Side-chain changes in a minibinder against BlaI

The starting design is an 81-residue, three-helix minibinder, modelled against the bacterial transcriptional regulator BlaI.

Target sequence: MTPVPRIRLGKLEMAVLEHLWSVRFADAKAVHSIIGTQRGITLNTIQSTLERLHDKGLLSRGKISHAYIYVPKLQREQLMGRIIEDVMTAFSDGKSQPMLSAFVDFAARVDERNLERLERLIAARREAQEPKP

Starting binder: SRQIIEDQIAITAIFYNFLLYLVEAAKKQALATISGYVEPTEESNTPEDMQEDAEELYEMLKEYLRSQKRKSLAALRALLQ

Folding the sequences together gives this model.
Amino acid sequence: MTPVPRIRLGKLEMAVLEHLWSVRFADAKAVHSIIGTQRGITLNTIQSTLERLHDKGLLSRGKISHAYIYVPKLQREQLMGRIIEDVMTAFSDGKSQPMLSAFVDFAARVDERNLERLERLIAARREAQEPKP
Amino acid sequence: SRQIIEDQIAITAIFYNFLLYLVEAAKKQALATISGYVEPTEESNTPEDMQEDAEELYEMLKEYLRSQKRKSLAALRALLQ
Repeated sequence: MTPVPRIRLGKLEMAVLEHLWSVRFADAKAVHSIIGTQRGITLNTIQSTLERLHDKGLLSRGKISHAYIYVPKLQREQLMGRIIEDVMTAFSDGKSQPMLSAFVDFAARVDERNLERLERLIAARREAQEPKP
Repeated sequence: SRQIIEDQIAITAIFYNFLLYLVEAAKKQALATISGYVEPTEESNTPEDMQEDAEELYEMLKEYLRSQKRKSLAALRALLQ
């Protein structure tokens, strides 16, 4: 069984998020004026998209007057790192082979000498931790 | 030592290739399971739209990993000079 990350983003969600990374903050009307009108998308759909991104933990929001202002909670690199973590977690949860063993097997299949490289790196790490007399 | 740095370079490259392999496997699983696990949006409800969305996300993730691999290897190679 192959792992499936939990974070899923639709095309409009990605476009809104990319826009917010660029402008740093916006309300629904501002997002709609840039993305929605060009794509023929209603303000209600933009509002729903912003709410879904907020519910996914990707945006923070604050209410000013009668409208929410949305701000990216994660930058692009933080989001990519989180998705990688989800992939690794799903792999560990759904596999009979632990992640570390799978990596070692992968490295050995590429080149058996990688096992010797790994051994030297482990030894160097241990030597660096031992106190000197 | 130079040997330890050379070992780090080799293993770092393989680690990123392993992550890229895992991401590709996750992408294939996501494409295979397109159905009721995805929250519907009114603009993105067909299986074809959901497949395109997943492919775009995983391509972004792979490009991120390729960029991190390049940066990590460049930093390690600089230690040999």

Binder helix 1 lays I11, I14 and F18 along a largely hydrophobic surface that includes BlaI F103, F106, L118 and L121. On binder helix 3, M60, L61 and Y64 cover a second patch around BlaI M80 and I84. All structures and binding effects here are computed, not measured.

Each mutant is compared with the template, the best design so far, and its changes carry forward only if it becomes the new template. Changed positions always belong to the binder.

1. L61I alters a helix 3 leucine resting on BlaI M80, I83 and I84. The change is predicted to spare affinity. Isoleucine loses BlaI M80 but keeps the other two, which appears to be enough hydrophobic cover.

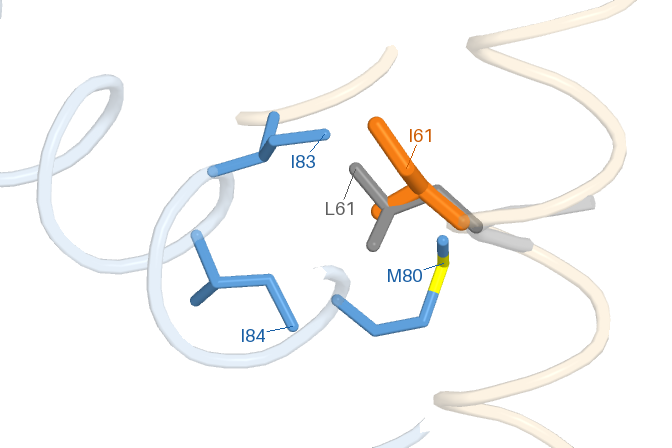
L61I beside BlaI M80, I83 and I84, with the old side chain gray, the new one orange and target residues blue. The close-ups each come from a single predicted structure, whose polar contacts are dashed; the text follows the consensus of the predictions, so the two can differ.

2. A30M+D53H changes a helix 2 alanine grazing BlaI V4 and a helix 3 aspartate that touches BlaI G10 and hydrogen-bonds to the K11 backbone. The predicted effect is to improve binding, and this becomes the template. Methionine reaches BlaI V87 and F91, while histidine lies against G10 and K11. The added packing may help, but neither change is tested alone.

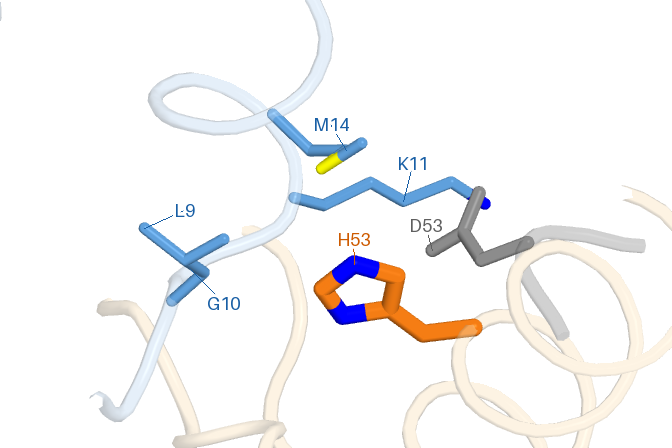
D53H with BlaI L9, G10, K11 and M14.

3. I14L+Y37F alters an isoleucine against BlaI F103, F106, A107 and V110, and a helix 2 tyrosine that touches BlaI R6 and I83 and hydrogen-bonds to D86. Our model suggests that the pair hinders recognition. Leucine keeps the isoleucine's partners, whereas phenylalanine lacks the hydroxyl to bond with BlaI D86, a plausible source of the loss.

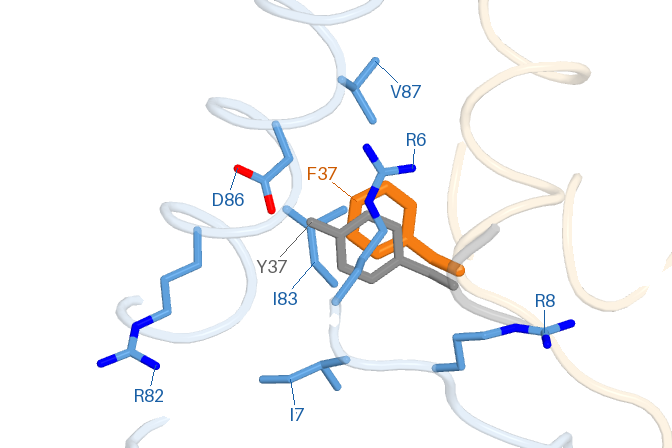
Y37F with BlaI R6, I83, D86 and V87.

4. A26L+E43Y+L57Q changes a loop alanine on BlaI F91, a loop glutamate brushing BlaI I41 and a helix 3 leucine on BlaI I83. The mutant is a weaker predicted binder than the template. The new leucine adds BlaI V87, tyrosine finds no lasting partner, and glutamine turns to the BlaI L9 backbone. Withdrawing a hydrophobic side chain from the helix 3 patch may contribute.

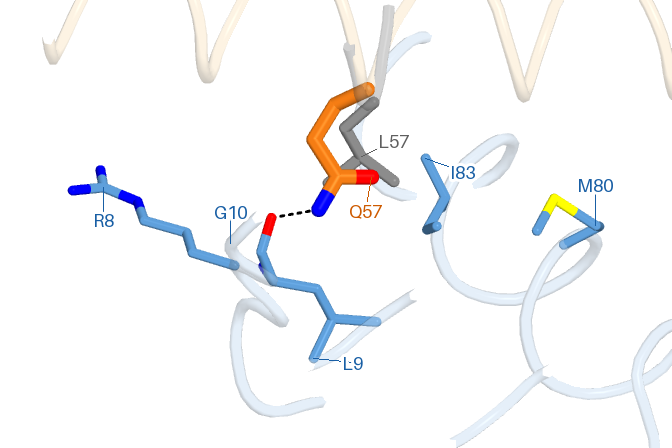
L57Q with BlaI L9, M80 and I83.

5. F18Y+L61V+Y64Q alters a phenylalanine on BlaI M99, A102, F103 and F106, and two helix 3 residues sharing BlaI M80 and I84. With these changes, the modelled association seems to hold. Tyrosine loses BlaI M99, valine keeps only I83, and glutamine retains E77, M80 and I84. The contacts do not explain why thinner packing is tolerated.

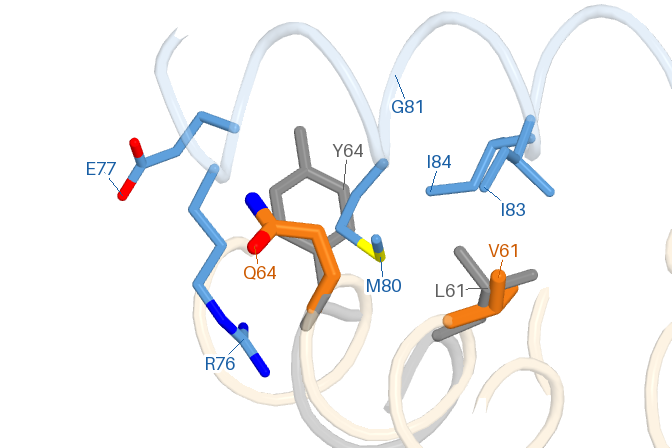
Y64Q and L61V with BlaI E77, M80, I83 and I84.

6. G36N replaces a helix 2 glycine that skims BlaI R6, I7 and R8. Predicted binding: level with the template. Asparagine only grazes BlaI I7 and R8, suggesting a peripheral position.

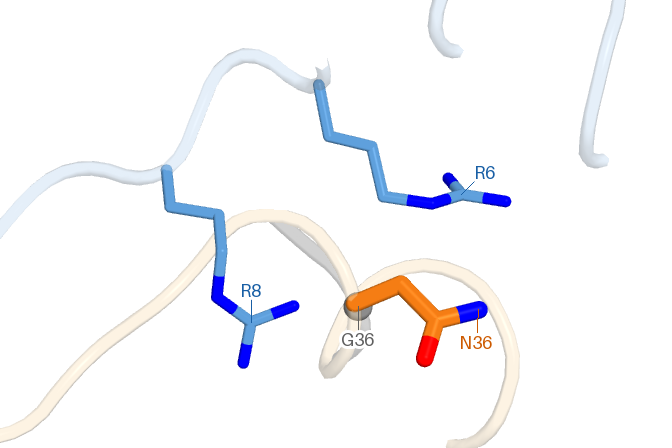
G36N with BlaI R6 and R8.

7. T41D changes a loop threonine touching BlaI G10. The change boosts predicted affinity and joins the template. Aspartate hydrogen-bonds to the backbone of BlaI K11, L12 and E13, and binder E42 gains a salt bridge with BlaI R52. A helix's first turn has free backbone NH groups, so the carboxylate probably caps this target helix, outweighing repulsion from BlaI E13.

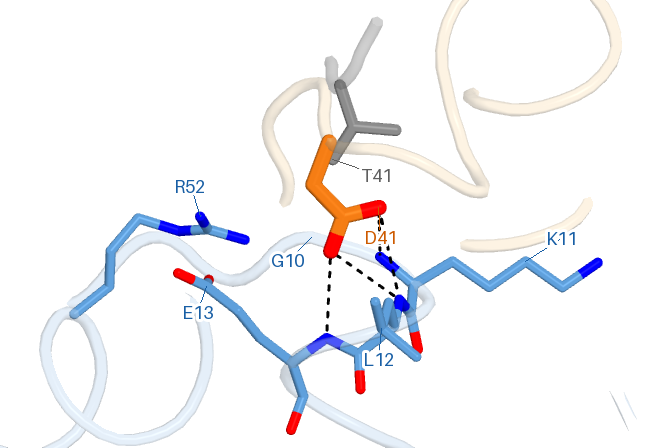
T41D with BlaI G10, K11, L12, E13 and R52.

8. Y37T+D41N replaces that aspartate and the tyrosine bonded to BlaI D86 and the L9 backbone. The computed effect is to reduce binding greatly. Neither new residue keeps a stable contact, and the binder shifts on the target. Together, the old pair likely anchors the middle of the binder.

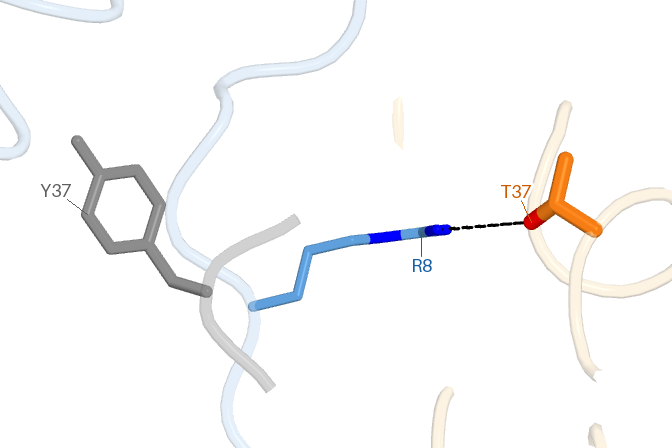
Y37T near BlaI R8, with the old binder overlaid on the new pose.

9. F15Y+K71R alters a helix 1 ring on BlaI F103 and a helix 3 lysine salt-bridged to BlaI E77. Our model suggests that the pair has essentially no effect on recognition. Both contacts persist, presumably because the ring and the positive charge are conserved.

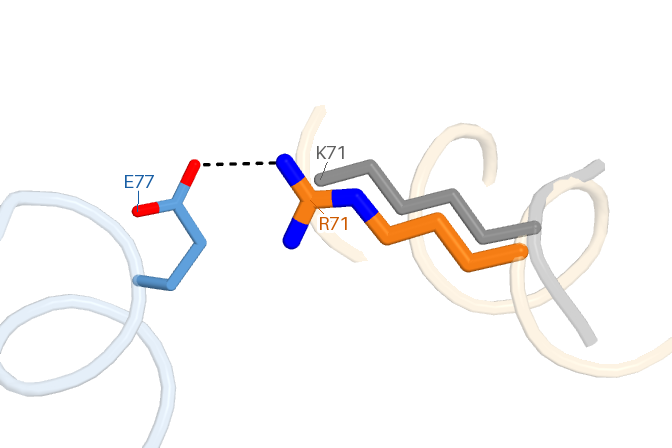
K71R with BlaI E77.

10. I11V+F18Y+D41V changes an isoleucine on BlaI N114, R117, L118 and L121, the phenylalanine reaching BlaI M99, and the capping aspartate. Set against the template, the mutant is a far weaker predicted binder. Binder V11 keeps only BlaI L118 and L121, tyrosine again loses BlaI M99, and binder V41 disengages. Since mutant 5 tolerates F18Y, suspicion falls on the valines, which reduce packing and remove the cap.

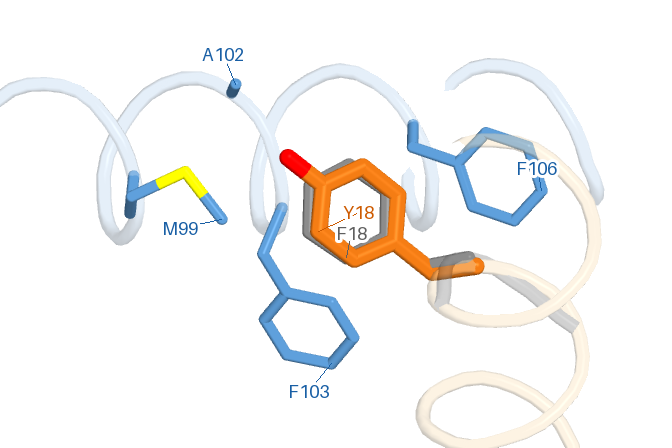
F18Y with BlaI M99, A102, F103 and F106.

11. I4L+F15I+D41Q alters helix 1 residues touching BlaI A124 and F103, respectively, along with the capping aspartate. The modelled association seems to deteriorate. Both helix 1 contacts survive, but glutamine merely touches BlaI G10, without the backbone hydrogen bonds. A longer, neutral side chain is probably a poor cap here.

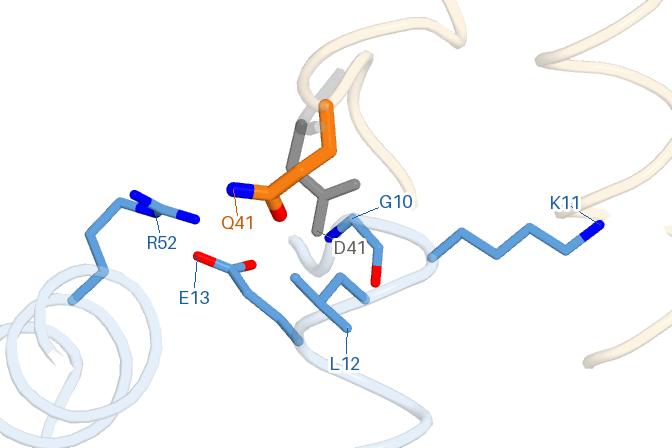
D41Q with BlaI G10, K11, L12 and E13.

12. M30A+S44T+L57I changes a methionine on BlaI V87, M88 and F91, a loop serine bonded to the BlaI K11 backbone, and a leucine on BlaI M80 and I83. Predicted binding: up, making this the template. Alanine retains BlaI F91, threonine keeps the hydrogen bond, and isoleucine moves to BlaI M14. Binder E52 also meets BlaI K11. Helix 3 may sit better, though the contacts give no clear explanation.

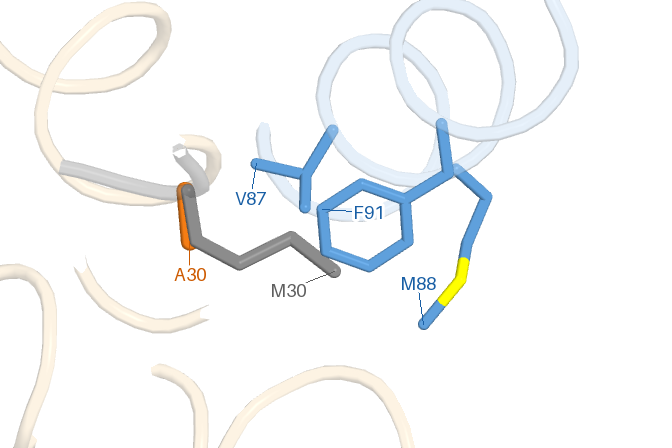
M30A with BlaI V87, M88 and F91.

13. T44S restores serine where threonine bonds to the BlaI K11 backbone. The change leaves predicted affinity about the same, so the template keeps threonine. Serine makes the same bond, implying that the previous gain owes more to M30A, L57I or both.

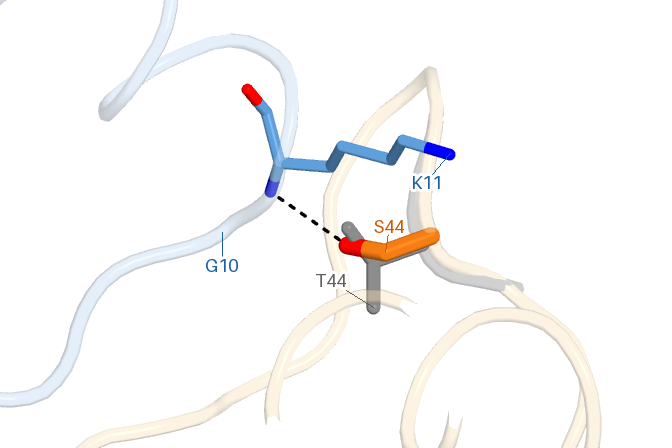
T44S with BlaI G10 and K11.

14. I11M+E52R+M60E alters the isoleucine against BlaI L118 and L121, a helix 3 glutamate salt-bridged to BlaI K11, and a methionine on BlaI M14 and M80. The expected effect is to reduce binding. The new methionine adds BlaI F103, but arginine loses the salt bridge and the new glutamate sits near BlaI E18. Mismatched charges and lost hydrophobic packing are likely costs.

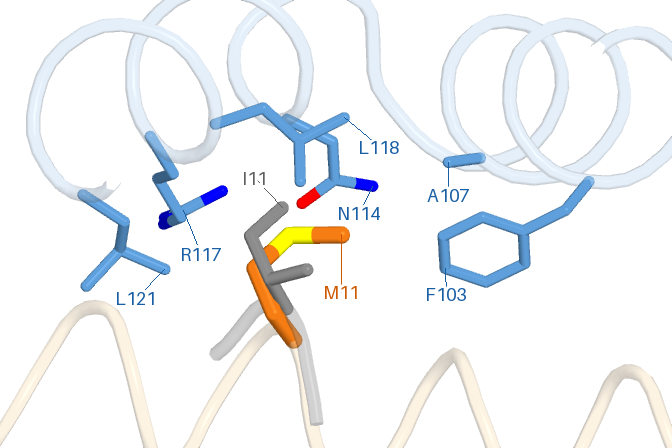
I11M with BlaI F103, N114, R117, L118 and L121.

15. F18D replaces the ring lying against BlaI M99, A102, F103 and F106. Our model suggests that this hinders recognition. Aspartate reaches only the two target phenylalanines, and its charge is probably costly to shield from water on so nonpolar a surface.

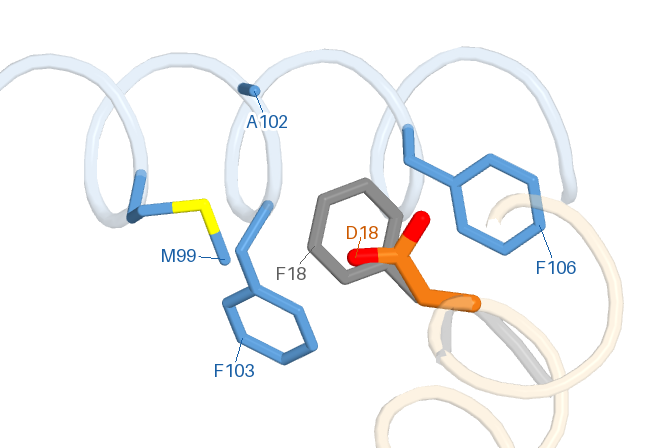
F18D with BlaI M99, A102, F103 and F106.

16. I14M+A26G changes the isoleucine on BlaI F103, F106, A107 and V110, and the alanine on BlaI F91. The mutant is predicted to bind about as well as the template. Methionine loses only BlaI V110, and glycine scarcely reaches F91. A flexible hydrophobic side chain apparently serves at binder position 14.

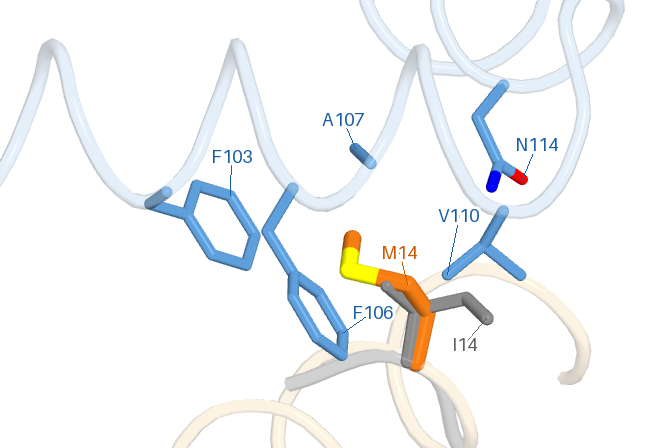
I14M with BlaI F103, F106, A107 and V110.

17. A30L+E42S+L61F alters an alanine on BlaI F91, the loop glutamate paired with BlaI R52, and the leucine on BlaI M80, I83 and I84. The modelled association seems to deteriorate sharply. The new leucine meets BlaI V87, serine has no lasting contact, and phenylalanine misses BlaI M80. Binder D41 also loses its bond to BlaI E13. A loosened loop and added bulk may both contribute.

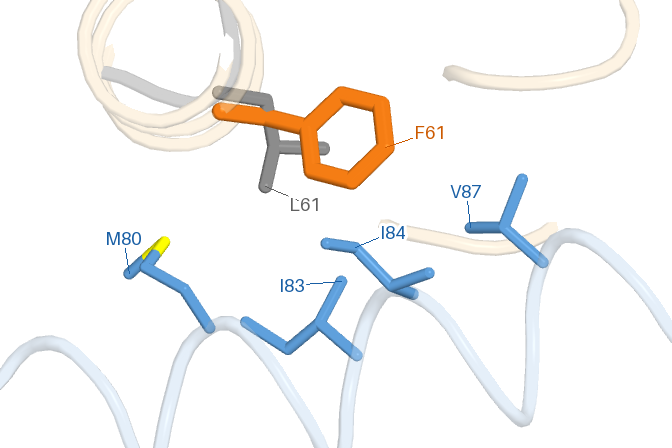
L61F with BlaI M80, I83, I84 and V87.

The best design is mutant 12, which differs from the start by T41D+S44T+D53H+L57I. Its predicted binding is far better than the starting design's, and its interface is modelled with confidence.

Final binder: SRQIIEDQIAITAIFYNFLLYLVEAAKKQALATISGYVEPDEETNTPEDMQEHAEEIYEMLKEYLRSQKRKSLAALRALLQ

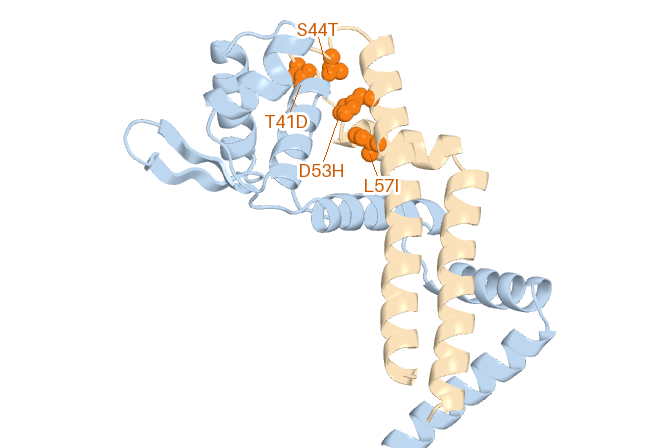
The final complex, with BlaI pale blue, the binder pale orange and side chains that differ from the start as orange spheres.

The predictions favor a binder that covers two hydrophobic patches and grips the start of a BlaI helix with a polar loop. On binder helix 1, this means nonpolar side chains at 11 and 14 and an aromatic ring at 18. On helix 3, it means hydrophobic residues at 57 and 60 and an aliphatic one at 61, accompanied by binder E52 and H53 near BlaI K11.

In the binder's middle, the clearest preference is aspartate at 41, facing the target backbone. Serine and threonine serve equally at 44. Tyrosine at 37, bonded to BlaI D86, and glutamate at 42, paired with BlaI R52, also appear favored, though that evidence comes from combined changes. The predictions disfavor aspartate at 18, as well as combinations that remove the cap, put polar side chains at 57 or 60, or place a positive charge opposite BlaI K11.